The target was mediator of RNA polymerase II transcription subunit 11-like, from Comatulida.

Target sequence: MDDSYERLQKLVSIEKDIAGIVHHAGQAVLELSKDKPIATNAENESKHFLKMLKDVENKLTEQIAYLGQVASGQPHEGSSYLLQKDALMAHHRLRYTTTKLNELQKTCAS

Starting minibinder sequence: MKEMIRALRKYFKKKPNVPPEVVILVALAAFGEDEEKGEKFTEKAIEIIRKKGKISKEDLEELLKILE

Folding the sequences together gives this model.
Amino acid sequence: MDDSYERLQKLVSIEKDIAGIVHHAGQAVLELSKDKPIATNAENESKHFLKMLKDVENKLTEQIAYLGQVASGQPHEGSSYLLQKDALMAHHRLRYTTTKLNELQKTCAS
Amino acid sequence: MKEMIRALRKYFKKKPNVPPEVVILVALAAFGEDEEKGEKFTEKAIEIIRKKGKISKEDLEELLKILE
């Protein structure tokens, strides 16, 4: 089976997970602003979404590690290079996002 | 985003402080829509909390302007 196709499917699934998480967070804020006790619900929701983002980052890290192993064994494949580049760019953005949000959460907890 | 900003301004109009967990959720939503705005929002929020230990409603307004 084509390894590049399987990688692409996994990367697409990861991107969809990220998009869903951030969309749901925006909807959660709208729900919380409806005159209910916002502080308690916001704490639960923020912890939930940050955990979901960490889980997705872990999935992406696994794909990048795999792509690193495949690149070492198959240096001649151009389409594999494009998948590696796309995965690394997505990981950089996600890691940056999760790092900043975790920093914010840590700052809030102090 | 615009609906979220409007709702937050309305909800916190009479409240002196903003729960920091609300700020986390807004930062997450901001990153999803525009990574640059999410970054600027989050860095400013961290700065405010490190200086003051809290987010006032005036601080929230400053943060929301980053997203507009």
């Amino acid at each position: 089976m084509d390894d590049s196709y399987e990688r692409l499917q996994k990367l697409v699934s990861i991107e969809k997970d990220i998009a869903g998480i951030v969309h749901h967070a925006g909807q959660a804020v709208l729900e919380l602003s409806k005159d209910k006790p916002i502080a308690t619900n916001a704490e639960n929701e923020s912890k939930h979404f940050l955990k979901m983002l960490k889980d997705v980052e872990n999935k992406l890290t696994e794909q990048i590690a795999y792509l690193g192993q495949v690149a070492s064994g198959q240096p001649h494949e151009g389409s594999s290079y494009l998948l590696q580049k796309d995965a690394l760019m997505a990981h950089h953005r996600l890691r940056y996002t999760t790092t900043k949000l975790n920093e914010l959460q840590k700052t809030c907890a102090s | 985003m615009k609906e979220m900003i409007r709702a937050l301004r309305k909800y916190f109009k009479k409240k002196p402080n903003v729960p920091p967990e609300v700020v986390i959720l807004v930062a997450l939503a901001a990153f999803g829509e525009d990574e640059e705005k999410g970054e600027k929002f989050t860095e400013k929020a961290i700065e405010i909390i490190r200086k003051k230990g809290k987010i006032s409603k005036e601080d929230l307004e400053e943060l929301l302007k980053i997203l507009e």

Nothing here was measured: all structures and effects on binding came from computational prediction.

## Ala7Gln

Ala7Gln left predicted binding essentially unchanged. In the binder's first helix, Ala7 only grazed target Leu30 and Ser33, and the longer, polar glutamine did no more. The position appeared to lie at the margin of the interface, and the starting design remained the baseline.

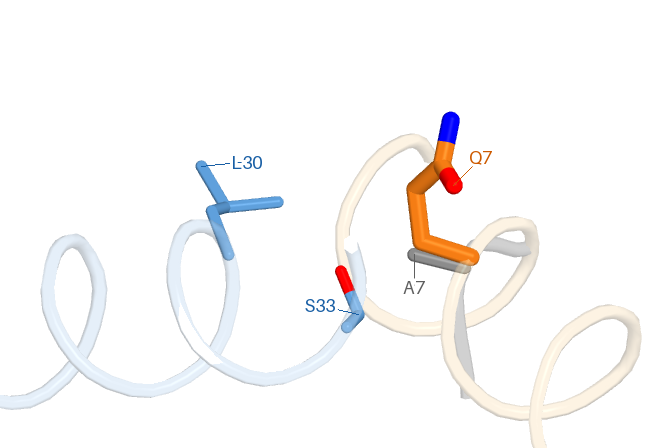
Ala7Gln beside target Leu30 and Ser33, with the old side chain in gray, the new one in orange and target residues in blue. In every panel, a dashed line is a polar contact in that particular model; the text follows the consensus of the predictions, so the two can differ.

## Leu25Val

With Leu25Val, predicted affinity fell. Leu25, in the binder's second helix, had rested against target Ala42, Glu45, Ser46 and Phe49, whereas the mutant could not be placed on the target with confidence. Valine is also hydrophobic, but it is shorter and may have lacked the reach to cover this surface. Leucine was retained.

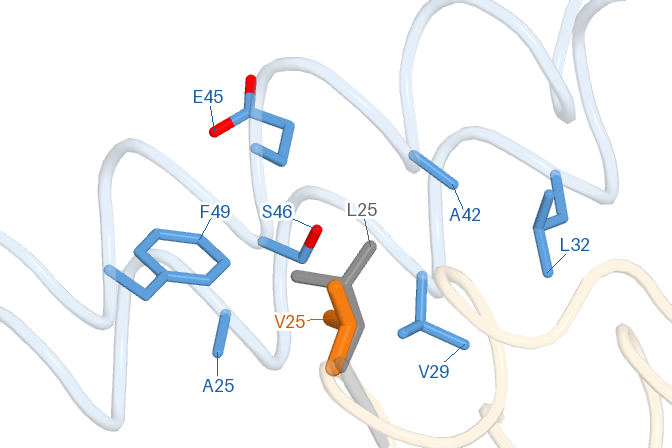
Leu25Val among target residues including Ala42, Glu45, Ser46 and Phe49.

## Ile46Leu

Predicted binding was reduced by Ile46Leu. From the binder's third helix, Ile46 had packed against target Glu103 and Leu104; no reliable binding mode emerged for the mutant. Since the two side chains are isomers, the result suggested that the position of the branch mattered here. The mutation was dropped.

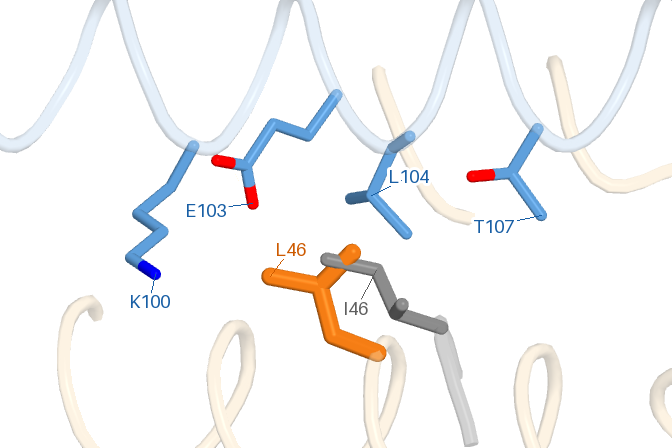
Ile46Leu near target Lys100, Glu103, Leu104 and Thr107.

## Phe31Asp

Phe31Asp caused a steep fall in predicted affinity. The ring of Phe31, in the binder's second helix, had lain against target Tyr96, Thr97, Lys100 and Leu101. With aspartate, the arrangement of the complex became uncertain. A small carboxylate is costly to remove from water and probably could not replace this broad nonpolar contact, even with a lysine nearby. Phenylalanine stayed.

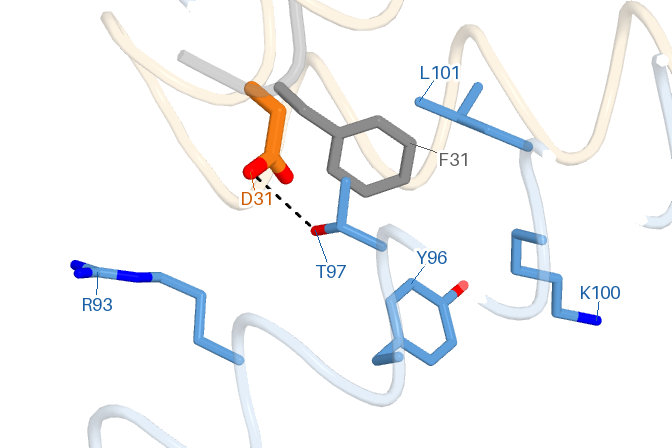
Phe31Asp with target Arg93, Tyr96, Thr97, Lys100 and Leu101.

## Met4Gln

Predicted affinity rose with Met4Gln. In the binder's first helix, Met4 had packed against target Val29 alone. Glutamine kept that contact, added Gly26 and Leu30, and formed a hydrogen bond to the backbone of target Gly26. Glycine leaves its main chain accessible, which plausibly suited a side chain of roughly methionine's length with a polar tip. This mutant became the baseline.

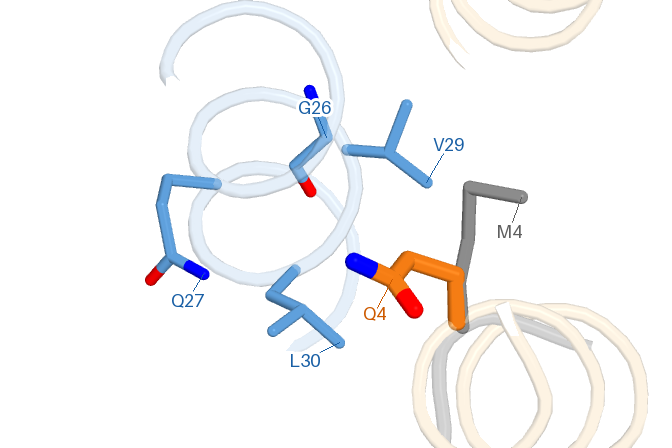
Met4Gln against target Gly26, Gln27, Val29 and Leu30.

## Ile24Tyr

On introducing Ile24Tyr, predicted affinity decreased sharply. Ile24, in the binder's second helix, had sat between target Ser46 on one side and Leu104, Gln105 and Cys108 on the other. The tyrosine mutant yielded no dependable model of the complex. Its long, rigid ring probably did not fit the space that isoleucine occupied, and the baseline stood.

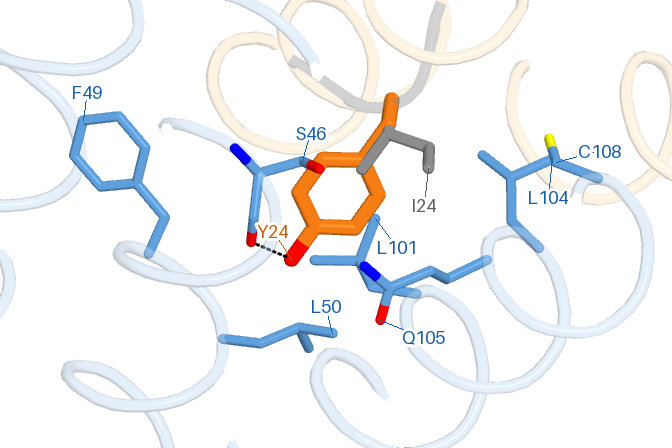
Ile24Tyr surrounded by target residues including Ser46, Leu104, Gln105 and Cys108.

## Glu43Gln

Glu43Gln made no appreciable difference to predicted binding. Binder Glu43, in the third helix, had formed a salt bridge with target Lys100, and glutamine made a hydrogen bond to the same lysine. The negative charge therefore seemed dispensable. With nothing gained, the mutation was not adopted.

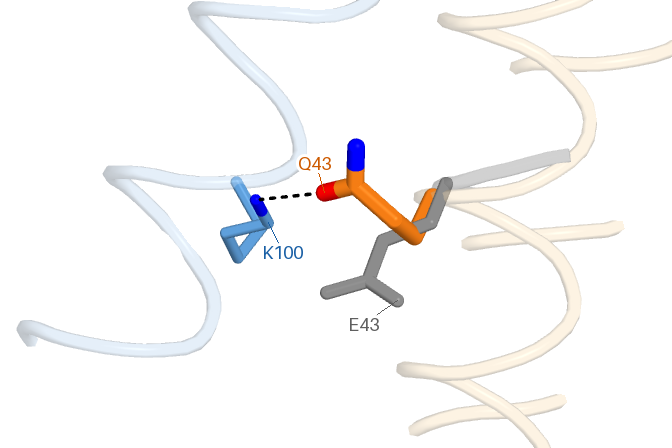
Binder mutation Glu43Gln opposite target Lys100.

## Glu39Asp

Predicted binding was improved by Glu39Asp. Both the old and new side chains, in the binder's third helix, packed against target Tyr96 and hydrogen-bonded to it, so the contacts did not explain the gain. One possibility was that aspartate, with one less rotatable bond, gave up less freedom in making the same interaction. Asp39 joined Gln4 in the baseline.

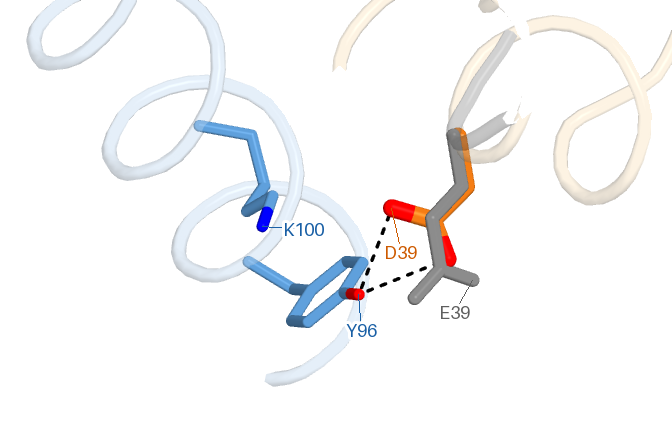
Glu39Asp near target Tyr96 and Lys100.

## Ala29Val

With Ala29Val, predicted affinity increased. Ala29, in the binder's second helix, had only brushed target Val22, Ala25 and Gly26; valine packed properly against Ala25 and Gly26. These small target residues presumably left room for its extra methyl groups. The gain came although binder Leu25 lost contact with target Ala42, and binder Leu28 with target Ala25. Binder Val29 was carried forward alongside Gln4 and Asp39.

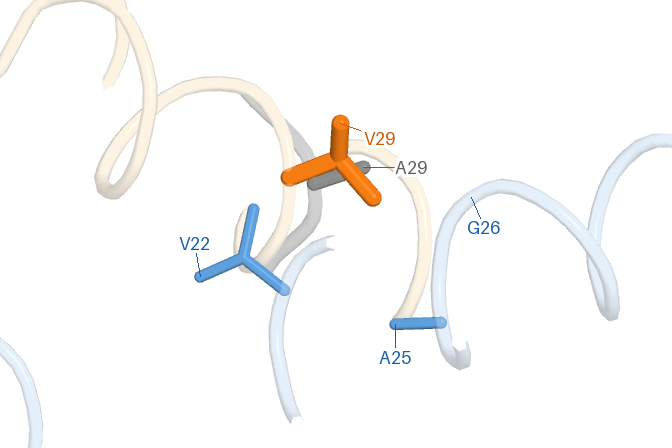
Ala29Val facing target Val22, Ala25 and Gly26.

## Ile24Leu

Ile24Leu reduced predicted binding. In this baseline, binder Ile24 contacted target Ser46, Leu50, Leu104, Gln105 and Cys108. Leucine gave up Leu50 and Cys108 and reached Leu101 instead. Elsewhere, binder Leu25 regained target Ala42, but binder Leu28 lost target Val22 and binder Ile49 lost target Cys108. As with tyrosine, an altered shape apparently fitted the site less well, even though the volume was now the same. Isoleucine was kept.

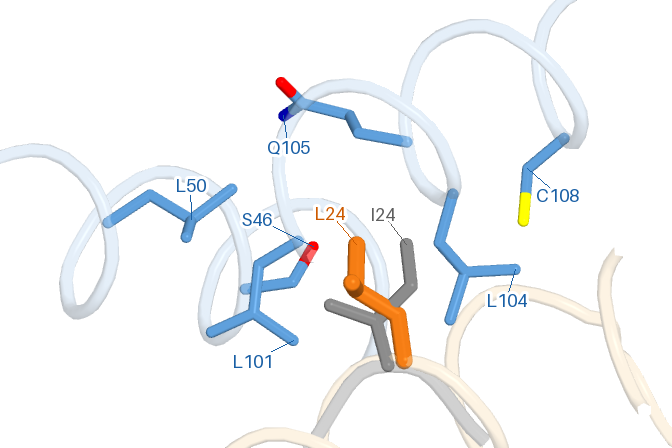
Ile24Leu with target Ser46, Leu50, Leu101, Leu104, Gln105 and Cys108.

## Ile24Ser

For Ile24Ser, predicted affinity fell. Of isoleucine's target partners, the small, polar serine held only Leu104. Binder Leu25 picked up target Ala28 and Val29, while binder Glu3 and Leu28 lost target Leu30 and Val22, respectively. Serine probably left the site underfilled. Together, the substitutions at position 24 pointed to a preference for both the size and the branching of isoleucine, which stayed.

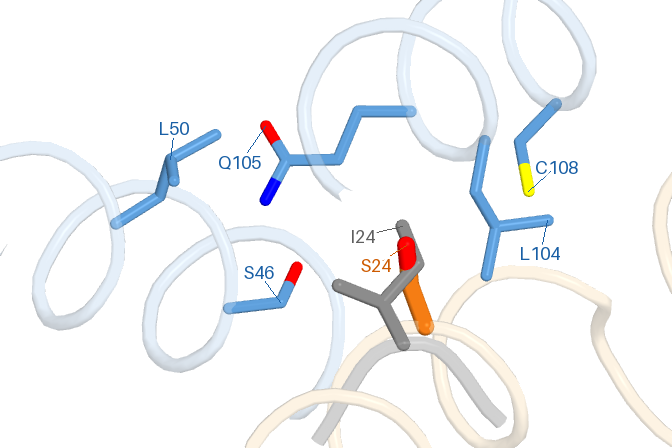
Ile24Ser amid target Ser46, Leu50, Leu104, Gln105 and Cys108.

## Leu25Ser

Predicted affinity decreased with Leu25Ser. Binder Leu25 had packed against target Glu45, Ser46 and Phe49, whereas serine made only glancing contacts. Binder Tyr11 and Val22 gained target Leu32, and binder Leu28 gained target Ile21, but binder Glu3 lost target Leu30. Serine and valine both shortened this side chain, suggesting that leucine's nonpolar reach was what mattered. The baseline was unchanged.

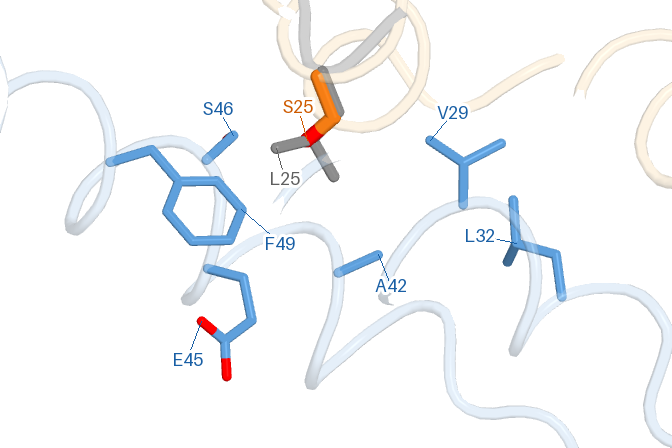
Leu25Ser near target residues including Glu45, Ser46 and Phe49.

## Glu43Phe

After Glu43Phe, predicted binding was much as before. Binder Glu43 had packed against target Lys100 and formed a salt bridge with it, but also lay close to the like-charged target Glu103. Phenylalanine made no persistent contact with the target. Losing an attraction and a repulsion together may have evened out; read alongside the glutamine mutant, the result implied that this position contributed little overall. Glutamate remained.

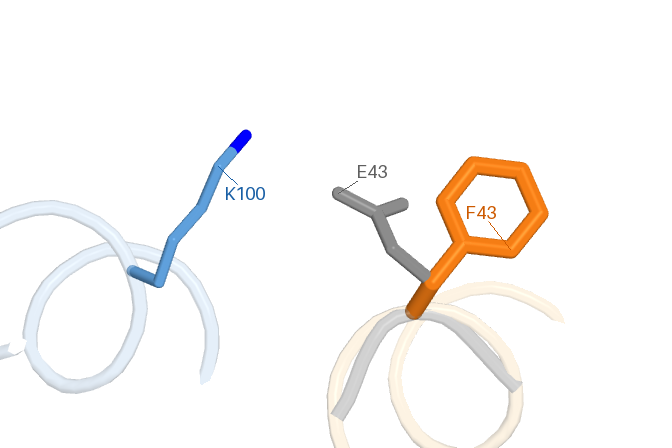
Binder mutation Glu43Phe shown with target Lys100.

## Val23Ile

Val23Ile had no clear effect on predicted affinity. Valine and isoleucine, in the binder's second helix, each merely skimmed target Leu104. The added carbon produced no new packing, so it presumably had no gap in the interface to fill. The mutation was not carried forward.

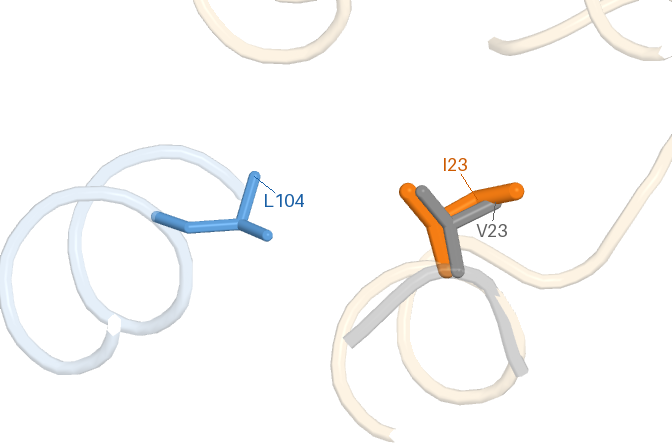
Val23Ile next to target Leu104.

## Tyr11Gln

Predicted binding was about the same with Tyr11Gln. Tyr11, in the binder's first helix, had lain against target Ser33, Lys34 and Asp35, where a target helix gave way to a loop. Glutamine kept the Ser33 contact and hydrogen-bonded to the backbone of Asp35. On this polar surface, the hydrogen bond may have made up for the lost ring packing. The baseline kept tyrosine.

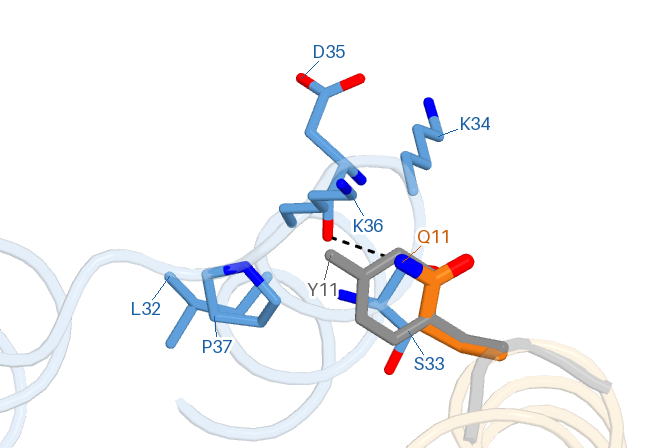
Tyr11Gln along the target stretch that includes Ser33, Lys34 and Asp35.

## Leu28Ala

Leu28Ala lowered predicted affinity. From the binder's second helix, Leu28 had reached into a hydrophobic cluster of target Val22, Phe49, Leu53 and Leu101. Alanine retained only Phe49. Trimming the side chain to a methyl group probably left a cavity and buried less nonpolar surface, and the mutant was set aside.

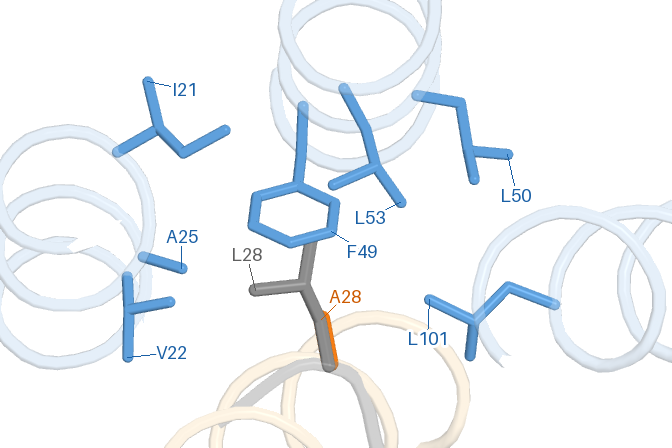
Leu28Ala among target residues including Val22, Phe49, Leu53 and Leu101.

## Glu21Asn

With Glu21Asn, predicted affinity hardly moved. Glu21, near the start of the binder's second helix, had packed against target Ala42 and Glu43. Asparagine preserved these contacts and added packing and a hydrogen bond with target Ser46. The new bond may simply have replaced one to water, giving little net benefit. The baseline was left as it was.

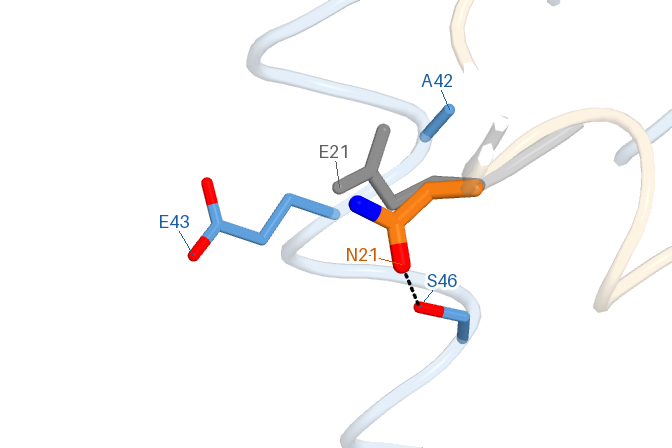
Glu21Asn beside target Ala42, Glu43 and Ser46.

## Thr42Ile

Predicted binding was greatly reduced by Thr42Ile. Thr42, in the binder's third helix, had packed against target Lys100 and Leu104; isoleucine kept Lys100 but exchanged Leu104 for Leu101. Binder Phe31 lost its own contact with target Leu101, and binder Glu43 no longer packed against target Lys100, although binder Leu25 regained target Ala42. The larger side chain may have crowded Phe31, but these shifts did not fully explain so large an effect. Threonine was retained.

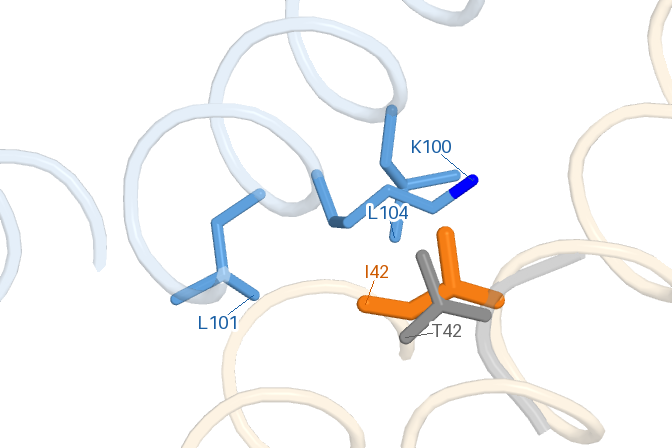
Thr42Ile with target Lys100, Leu101 and Leu104.

## What the target favored

The best design carried Met4Gln + Glu39Asp + Ala29Val. Its predicted affinity was far higher than that of the starting design, and its interface was modelled with confidence.

Final sequence: MKEQIRALRKYFKKKPNVPPEVVILVALVAFGEDEEKGDKFTEKAIEIIRKKGKISKEDLEELLKILE

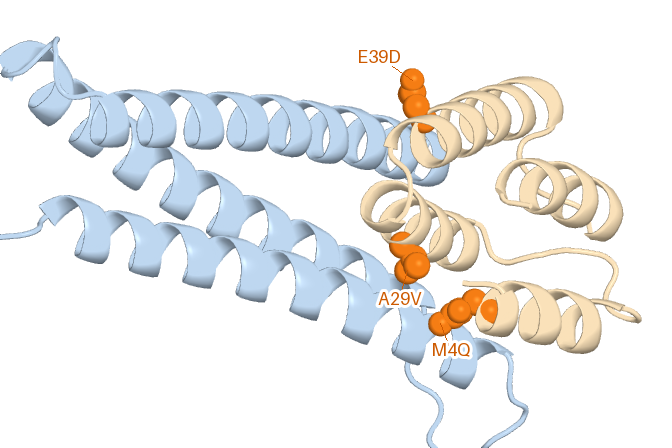
The final complex, with the target in pale blue, the binder in pale orange and the side chains that differ from the start as orange spheres.

The predictions favored a closely fitted hydrophobic core, supplied mainly by the binder's second helix. It comprised isoleucine at position 24 between target Leu50, Leu104 and Cys108, leucine at 25 against target Phe49, leucine at 28 in the cluster around target Leu53, and phenylalanine at 31 against target Tyr96 and Leu101. In the third helix, the compact Thr42 and the β-branched Ile46 were preferred beside target Leu104.

Predicted gains came from modest changes around this core: glutamine at binder position 4 to reach the backbone of target Gly26, valine at 29 to cover target Ala25 and Gly26, and the shorter acid, aspartate, at 39 to meet target Tyr96. Binder positions 7, 11, 21, 23 and 43 tolerated the substitutions tried, and an added hydrogen bond there did not by itself raise predicted affinity.

The predictions argued against shortening the binder's leucines at 25 and 28, replacing the ring at 31 with a small acid, shrinking position 24, or adding bulk at 24 or 42. Even exchanging isoleucine for leucine at 24 or 46 was disfavored, suggesting that this target selected for side-chain shape as well as hydrophobicity.